A helical minibinder for a winged helix-turn-helix regulator

A phenylalanine sits among the methionines, lysines and arginines of the site we are looking at, its ring offering a greasy surface in charged surroundings. It belongs to a winged helix-turn-helix transcriptional regulator from Bacteroidota, possibly one domain of the full protein. Every structure and outcome here is a computed prediction, and none comes from an assay.

The target sequence: MKSNGRDLDYYLMPWLGKTMKYIDYFMADGLRDHDIDLTKTQMIMLFRLKMADGQPQNNLAYITNRDKASLARLLTTMENKNLVARIPSKEDGRVNLIYITKHGEEMMENAKPILVKLMDEMQAGLSREDIETVTKVLKKIQENIKTEELVALETK

The starting binder, 66 residues in three helices: DEEELDEEIEKEIQELFEKAAENGDSDDVFFYIFMLDIFFEAAKKNGDTETFESIKKELERRLKEQ

Here is the predicted structure of the unmutated complex.
Amino acid sequence: MKSNGRDLDYYLMPWLGKTMKYIDYFMADGLRDHDIDLTKTQMIMLFRLKMADGQPQNNLAYITNRDKASLARLLTTMENKNLVARIPSKEDGRVNLIYITKHGEEMMENAKPILVKLMDEMQAGLSREDIETVTKVLKKIQENIKTEELVALETK
Amino acid sequence: DEEELDEEIEKEIQELFEKAAENGDSDDVFFYIFMLDIFFEAAKKNGDTETFESIKKELERRLKEQ
């Protein structure tokens, strides 16, 4: 695809999207190869719970910006893997509190060194100068696209 | 003292998490915070002071921007 006589490689957006897709597959495959059955979404949920355990399920839907059905399916999948537990609140039995399990904590701890190894593999052959240049470019892109709507959302 | 720096970084990671949660930030932001935590733990295990200082600078920058 060309724009104004420029070739496809001029624009960064397709490369960024493709690269993130490859990274997602690479990380998932790498974890699986080491017997770590965690998706990116599951790891993020476990991290949220590790940092702030025992949250009401509806609160998790709100703070993760997920509809209730989507969150319920995620939690059910994770519960079936014994990564999380849903416990009725003592104060209101209609409210489920979500906790990370011992197994969930162990899976996260086992994943950490593998994730580091995989990230090192992704950046093999890149110089410090390469990394610094890419970081500078990405920050400039973020500055160019930052909007008043994003800032207003932070203050609301 | 190295132990005090470790505790300071841990507290800053927790603060960044709490701020992101209050802001309703996306999963990508939380994954970034998760990776910072992982690199901090790896640097601590390896005694890598340069990485410690780099993580601390990034945490301070992001906490001020938010």

That phenylalanine is the target's F47. The binder's second helix lays I33 and F34 against it, with F31 on the target's I44 and D27 paired with the target's R48 and R66. The first helix covers the target's M51, and the third passes its K139. Swaps always refer to the binder, and each mutant is compared with the working design, the best so far.

We begin with D27E+F31N, which underperforms badly in silico. No reliable pose emerges, so we can only reason from the old contacts. Asparagine removes the ring lying on the target's K40 and I44, while glutamate lengthens the acid paired with its arginines. Either could be responsible.

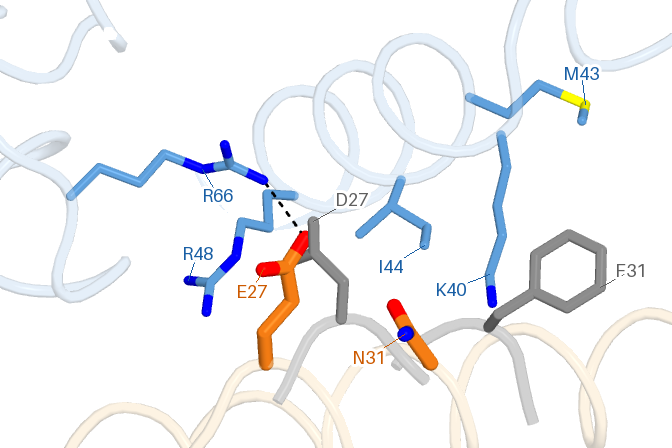
D27E+F31N by the target's K40, I44, R48 and R66, with old side chains gray, new ones orange and target residues blue. The close-ups each come from a single predicted structure, whose polar contacts are dashed; some don't hold up in repeat predictions, and the text doesn't count them.

With F34A+I38V, predicted affinity falls. The binder's F34 reaches the target's M43, F47, M108 and L115, whereas alanine keeps only F47. V38 holds the target's K112 and adds F47, but the binder's I33 loses its contact there. The missing ring is the likelier cost.

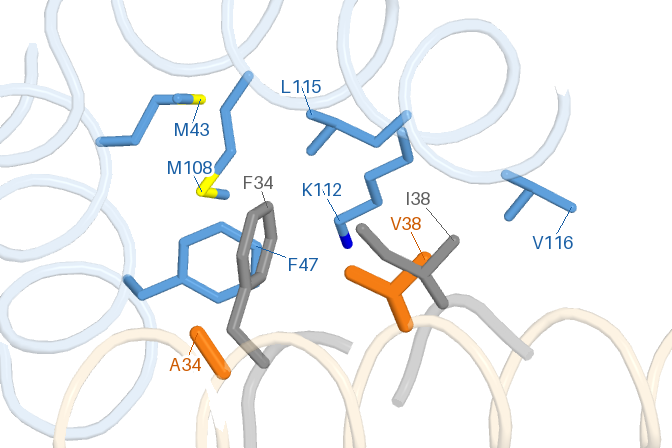
F34A+I38V beside the target's M43, F47, M108, K112 and L115.

Next is F17Y+F31H, and computed binding drops steeply, leaving no trustworthy pose. The original rings rest on the target's R48, M51 and A52, and on its K40 and I44, respectively. Both replacements are more polar, which may suit these surfaces poorly.

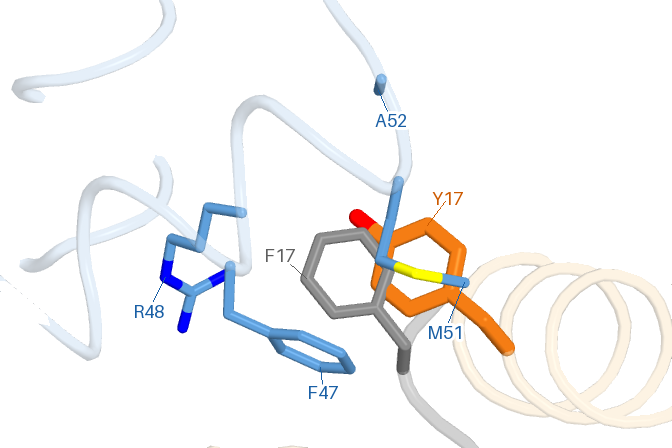
F17Y with the target's F47, R48, M51 and A52.

D37E+I38V improves the modelled interface. The binder's D37 only grazes the target, but the longer glutamate forms a salt bridge with the target's K50. V38 stays on the target's K112, and the binder's M35 gains L115 as its F34 loses M43. The new charge pair plausibly explains the gain, and both swaps enter the working design.

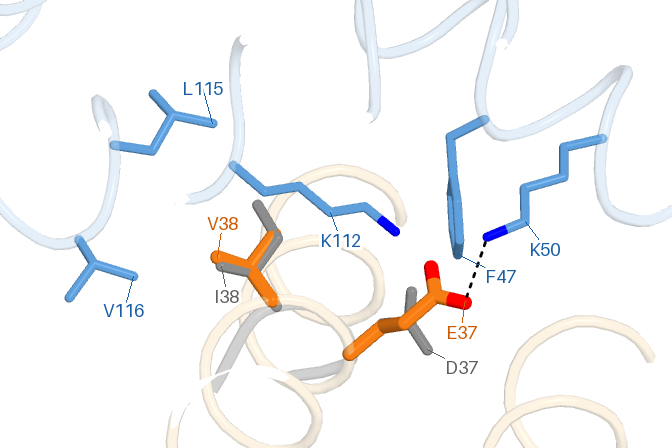
D37E+I38V near the target's F47, K50 and K112.

K19W+D27Y+F31Y is predicted to diminish binding greatly. With no dependable pose, we know only what is replaced: a lysine touching the target's K156, the acid paired with its R48, and the ring on its M27, K40 and I44. Tyrosine cannot supply that acid's charge.

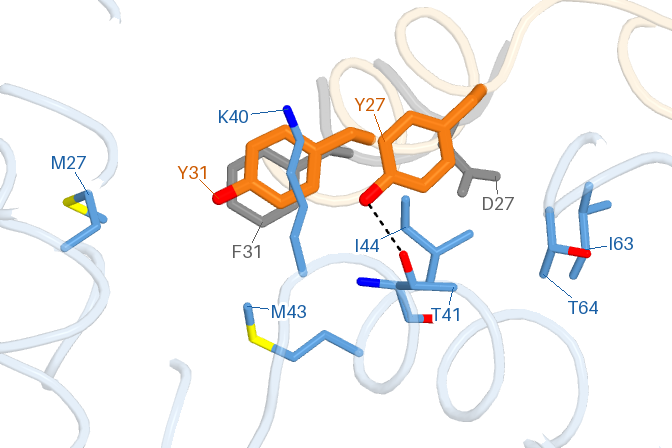
D27Y+F31Y among the target's M27, K40, I44 and I63.

For F17L+N23M+E65S, computed binding goes down. Leucine makes no lasting contact where phenylalanine covers the target's R48, M51 and A52, and the binder's Q14 also leaves M51. The other swaps give up packing near the target's C-terminus. Despite a new contact from the binder's A21 to M51, the first helix seems to loosen.

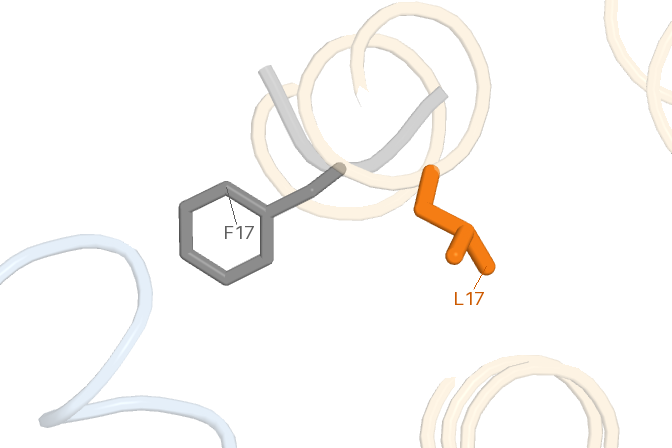
F17L, with the old binder overlaid on the new pose and no target residue near enough to draw.

Q14F+D28W leaves predicted affinity about level. F14 lies on the target's M51 as glutamine does, while W28 trades a salt bridge with the target's K40 for packing on M20, I23, D24 and K40. The pose shifts, and the target's R48 changes partners from the binder's D27 to its E18. Gains and losses perhaps cancel, and neither swap is kept.

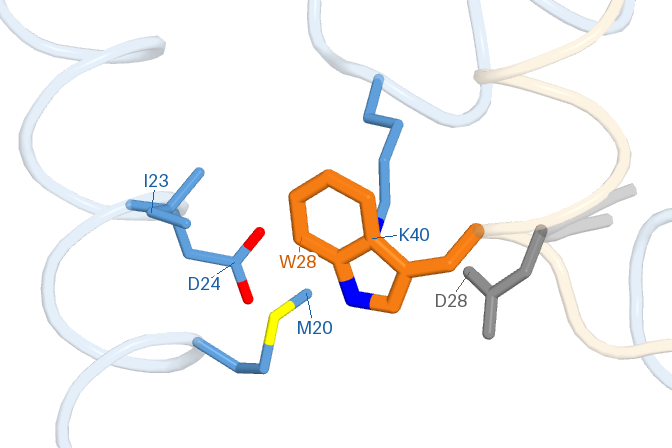
D28W with the target's M20, I23, D24 and K40.

The mutant D25N+D27S+I33M underperforms by a wide margin in silico, and its placement is uncertain. It removes neighboring negative charges near the target's R48, including the salt bridge from position 27, and alters the isoleucine on the target's F47. The lost charge is a reasonable suspect.

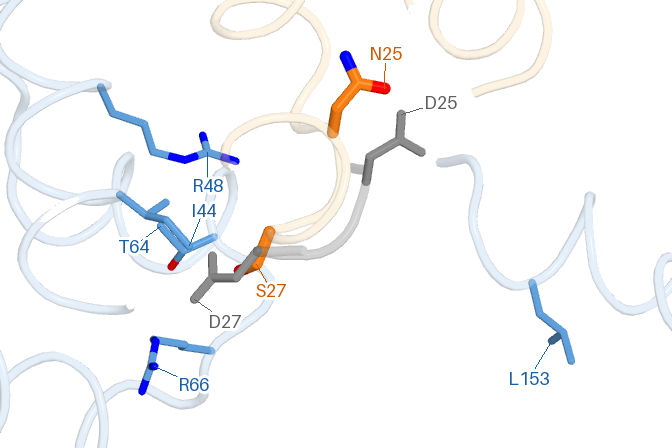
D25N+D27S near the target's I44, R48 and R66.

Predicted affinity rises with D6A+F31W. Position 6 makes no lasting target contact before or after. Tryptophan keeps the target's K40 and I44 and takes up M43 in place of M27. Its broad ring probably fills this patch better, though alanine could also help the first helix form. Both swaps carry forward.

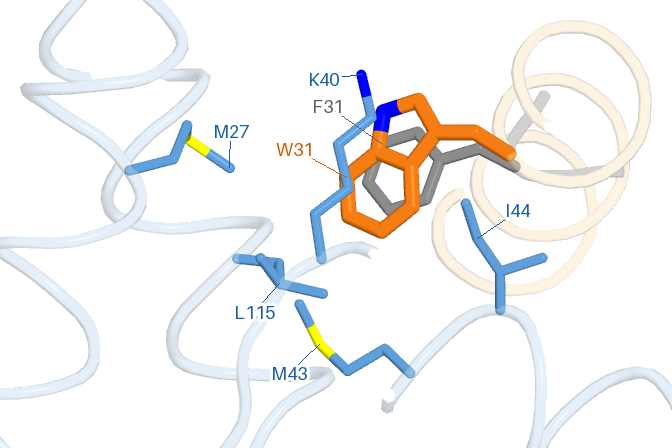
F31W against the target's K40, M43 and I44.

Under Q14M+W31M+F34L+V38Q, the modelled interface deteriorates severely, and no convincing pose remains. Position 14 touches the target's M51, but the larger changes lie along the second helix. The rings on the target's I44 and F47 become smaller aliphatic chains, and the valine on its K112 turns polar. Together they probably strip too much from the hydrophobic core.

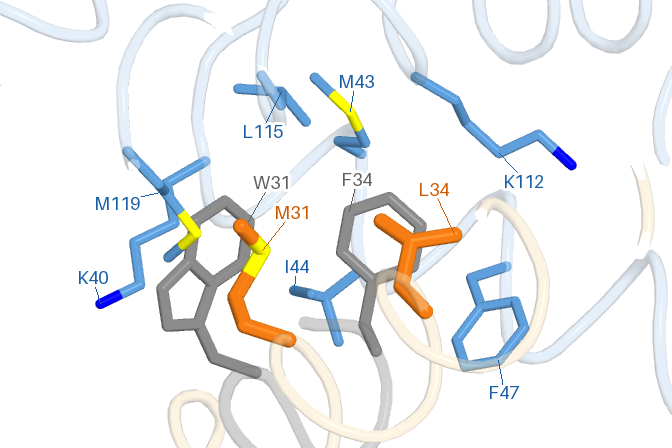
W31M+F34L by the target's M43, I44, F47 and L115.

F17Y+F30Q is predicted to diminish binding. Y17 hydrogen-bonds to the backbone of the target's R48 and still packs on R48 and M51, but lets go of F47 and A52. Q30 stays on R48 with less nonpolar surface. The binder's D25 and E41 gain salt bridges, yet these apparently do not repay the lost packing.

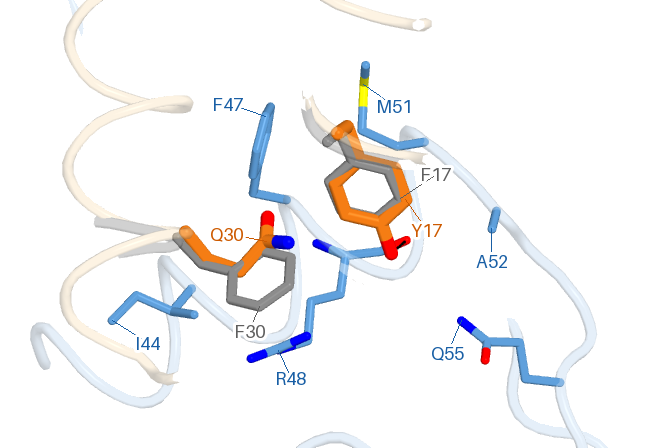
F17Y+F30Q around the target's F47, R48, M51 and A52.

With G24F+F34I+V38D+E65H, predicted affinity falls sharply, and the binder has no settled placement. The ring on the target's F47, M108 and L115 disappears, and a charge replaces the valine packed on its K112. A loop glycine near the target's I63 also becomes bulky, while position 65 has no steady contact to lose. We cannot divide the blame.

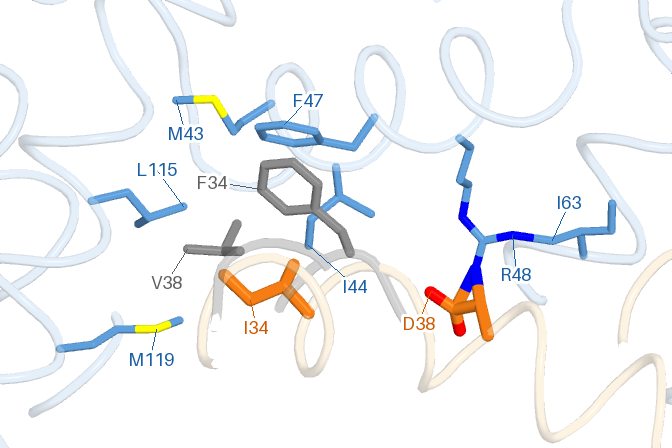
F34I+V38D with the target's M43, F47, L115 and M119.

I13L+E18N+F39I outperforms the working design in silico. Position 13 still just brushes the target's M51, position 18 has no steady partner, and isoleucine takes over the packing on its M119. The binder's F34 regains M43 and releases K112. These contacts do not clearly explain the gain, but all three swaps are adopted.

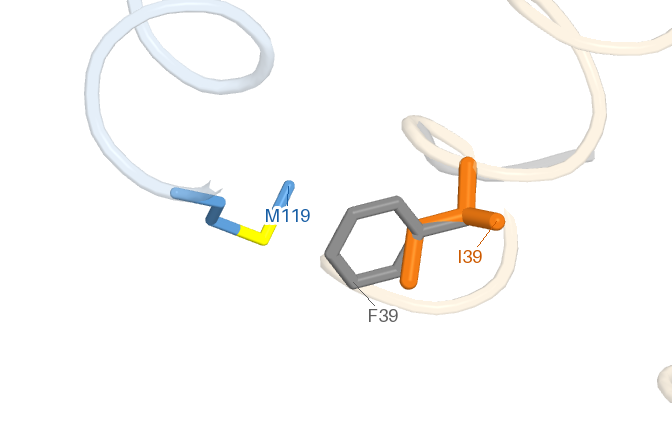
F39I next to the target's M119.

Computed binding hardly moves with D1G+E2V+Q14R+I39L. The first two positions make no lasting contact, arginine lies on the target's M51 as glutamine does, and leucine matches isoleucine on its M119. These spots seem tolerant, and the working design stays as it is.

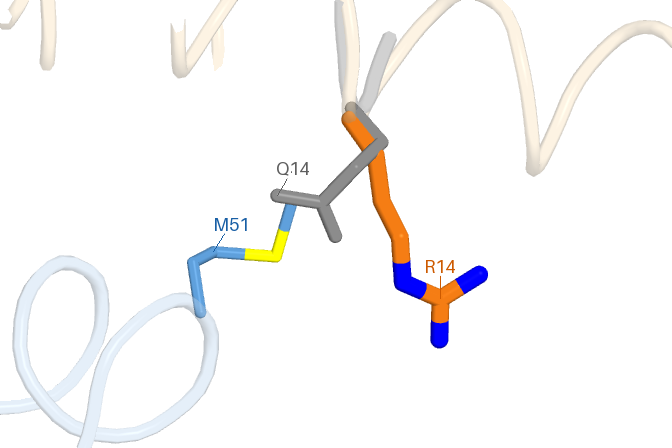
Q14R beside the target's M51.

A21V+E41D+R62Q is predicted to boost binding. Valine reaches the target's I63, where alanine has no steady contact. D41 keeps the salt bridge to the target's K112 without packing on it, and remains near the like-charged E109. Position 62 makes no lasting contact. Elsewhere, the binder's D27 recovers R66 and its I39 slips off M119. The added packing and charge pair may account for the gain, and we keep the set.

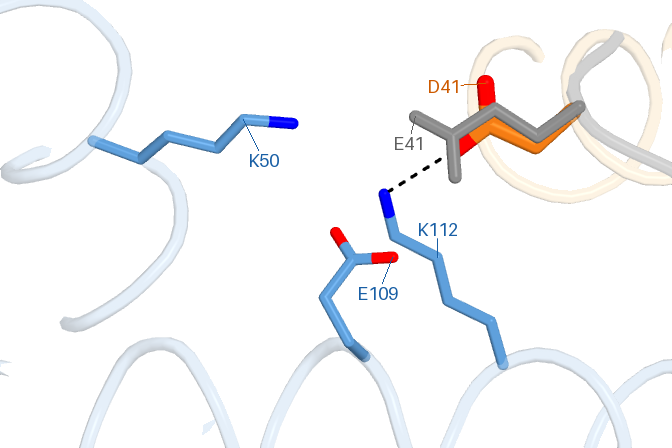
E41D near the target's K50, E109 and K112.

For D25E+D28E+F52L+R61E, computed binding goes up. Position 61 changes from an arginine facing the target's positive K139 to a glutamate that pairs with it. E28 forms a salt bridge with the target's K40, which aspartate now only skims. Position 25 stays marginal, and 52 has no steady partner. Better charge matching is the natural reading, and this becomes the working design.

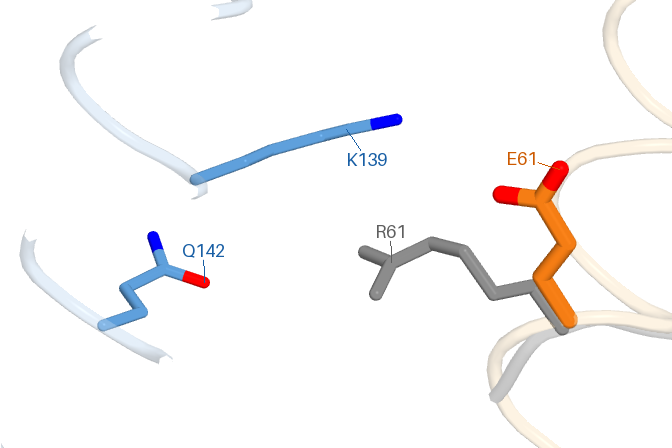
R61E with the target's K139 and Q142.

The modelled interface deteriorates with E25N+F30V+E37K+E58D. K37 gives up salt bridges to the target's K50 and K112 and sets a positive charge beside the latter. The shorter D58 loses its pairing with the target's K139, and N25 remains peripheral. V30 touches the target's I44 and F47 as well as R48, but the broken charge pairs probably outweigh that.

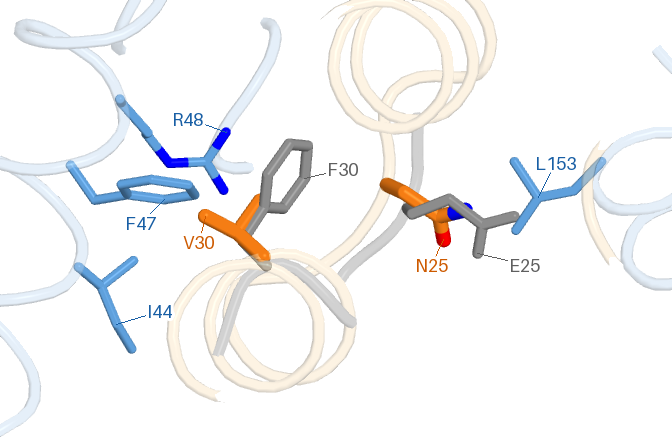
E25N+F30V by the target's I44, F47, R48 and L153.

D27T+I33G+E50N sends predicted affinity far down. Threonine still packs on the target's I44 but cannot form salt bridges with R48 and R66. Glycine scarcely reaches the target's F47 and may weaken the helix, while position 50 loses a faint contact with its R128. The binder's Q14 and F17 lose packing too, suggesting that the damage spreads to the first helix.

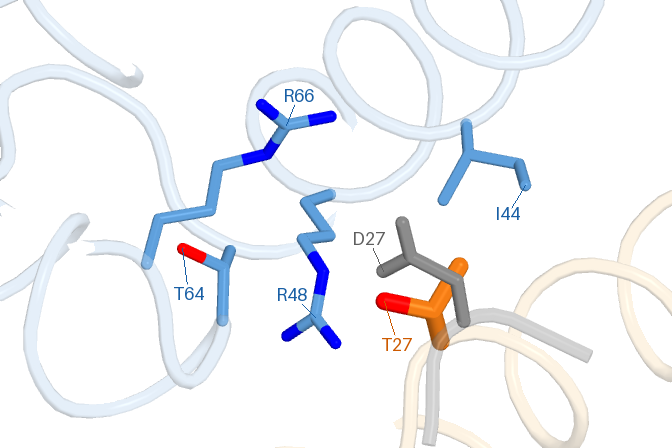
D27T among the target's I44, R48 and R66.

The best design overall is the one completed by D25E+D28E+F52L+R61E. It far outperforms the starting binder in silico, and its interface is predicted with confidence.

Its sequence: DEEELAEEIEKELQELFNKAVENGESDEVFWYIFMLEVIFDAAKKNGDTETLESIKKELEEQLKEQ

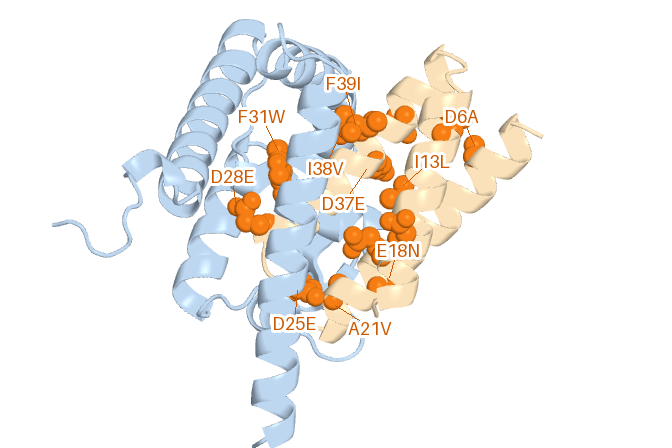
The final complex, target pale blue and binder pale orange, with side chains that differ from the start as orange spheres.

So what does this target want? Because the swaps come in groups, individual preferences are inferences. The predictions favor a hydrophobic core along the binder's second helix: tryptophan at 31 on the target's K40, M43 and I44, phenylalanine at 34 on its M43, F47, M108 and L115, and isoleucine at 33 on F47. The binder's F30 covers R48, and its M35, V38 and I39 extend the strip toward the target's K112 and M119. On the first helix, they favor phenylalanine at 17 against the target's R48, M51 and A52, with valine at 21 reaching I63. Position 14 appears more forgiving.

Around that core, the predictions favor acids long enough to meet the target's positive charges. Aspartate at 27 pairs with R48 and R66, glutamate at 28 with K40, glutamate at 37 with K50 and K112, aspartate at 41 with K112, and glutamates at 58 and 61 with K139.

They argue against smaller or more polar replacements for the phenylalanines at 17, 30, 31 and 34, polar residues at 38, and positive charges facing the target's lysines. They also caution against changing the aspartate at 27, since every mutant that replaces it, even with glutamate, is predicted to bind far more weakly.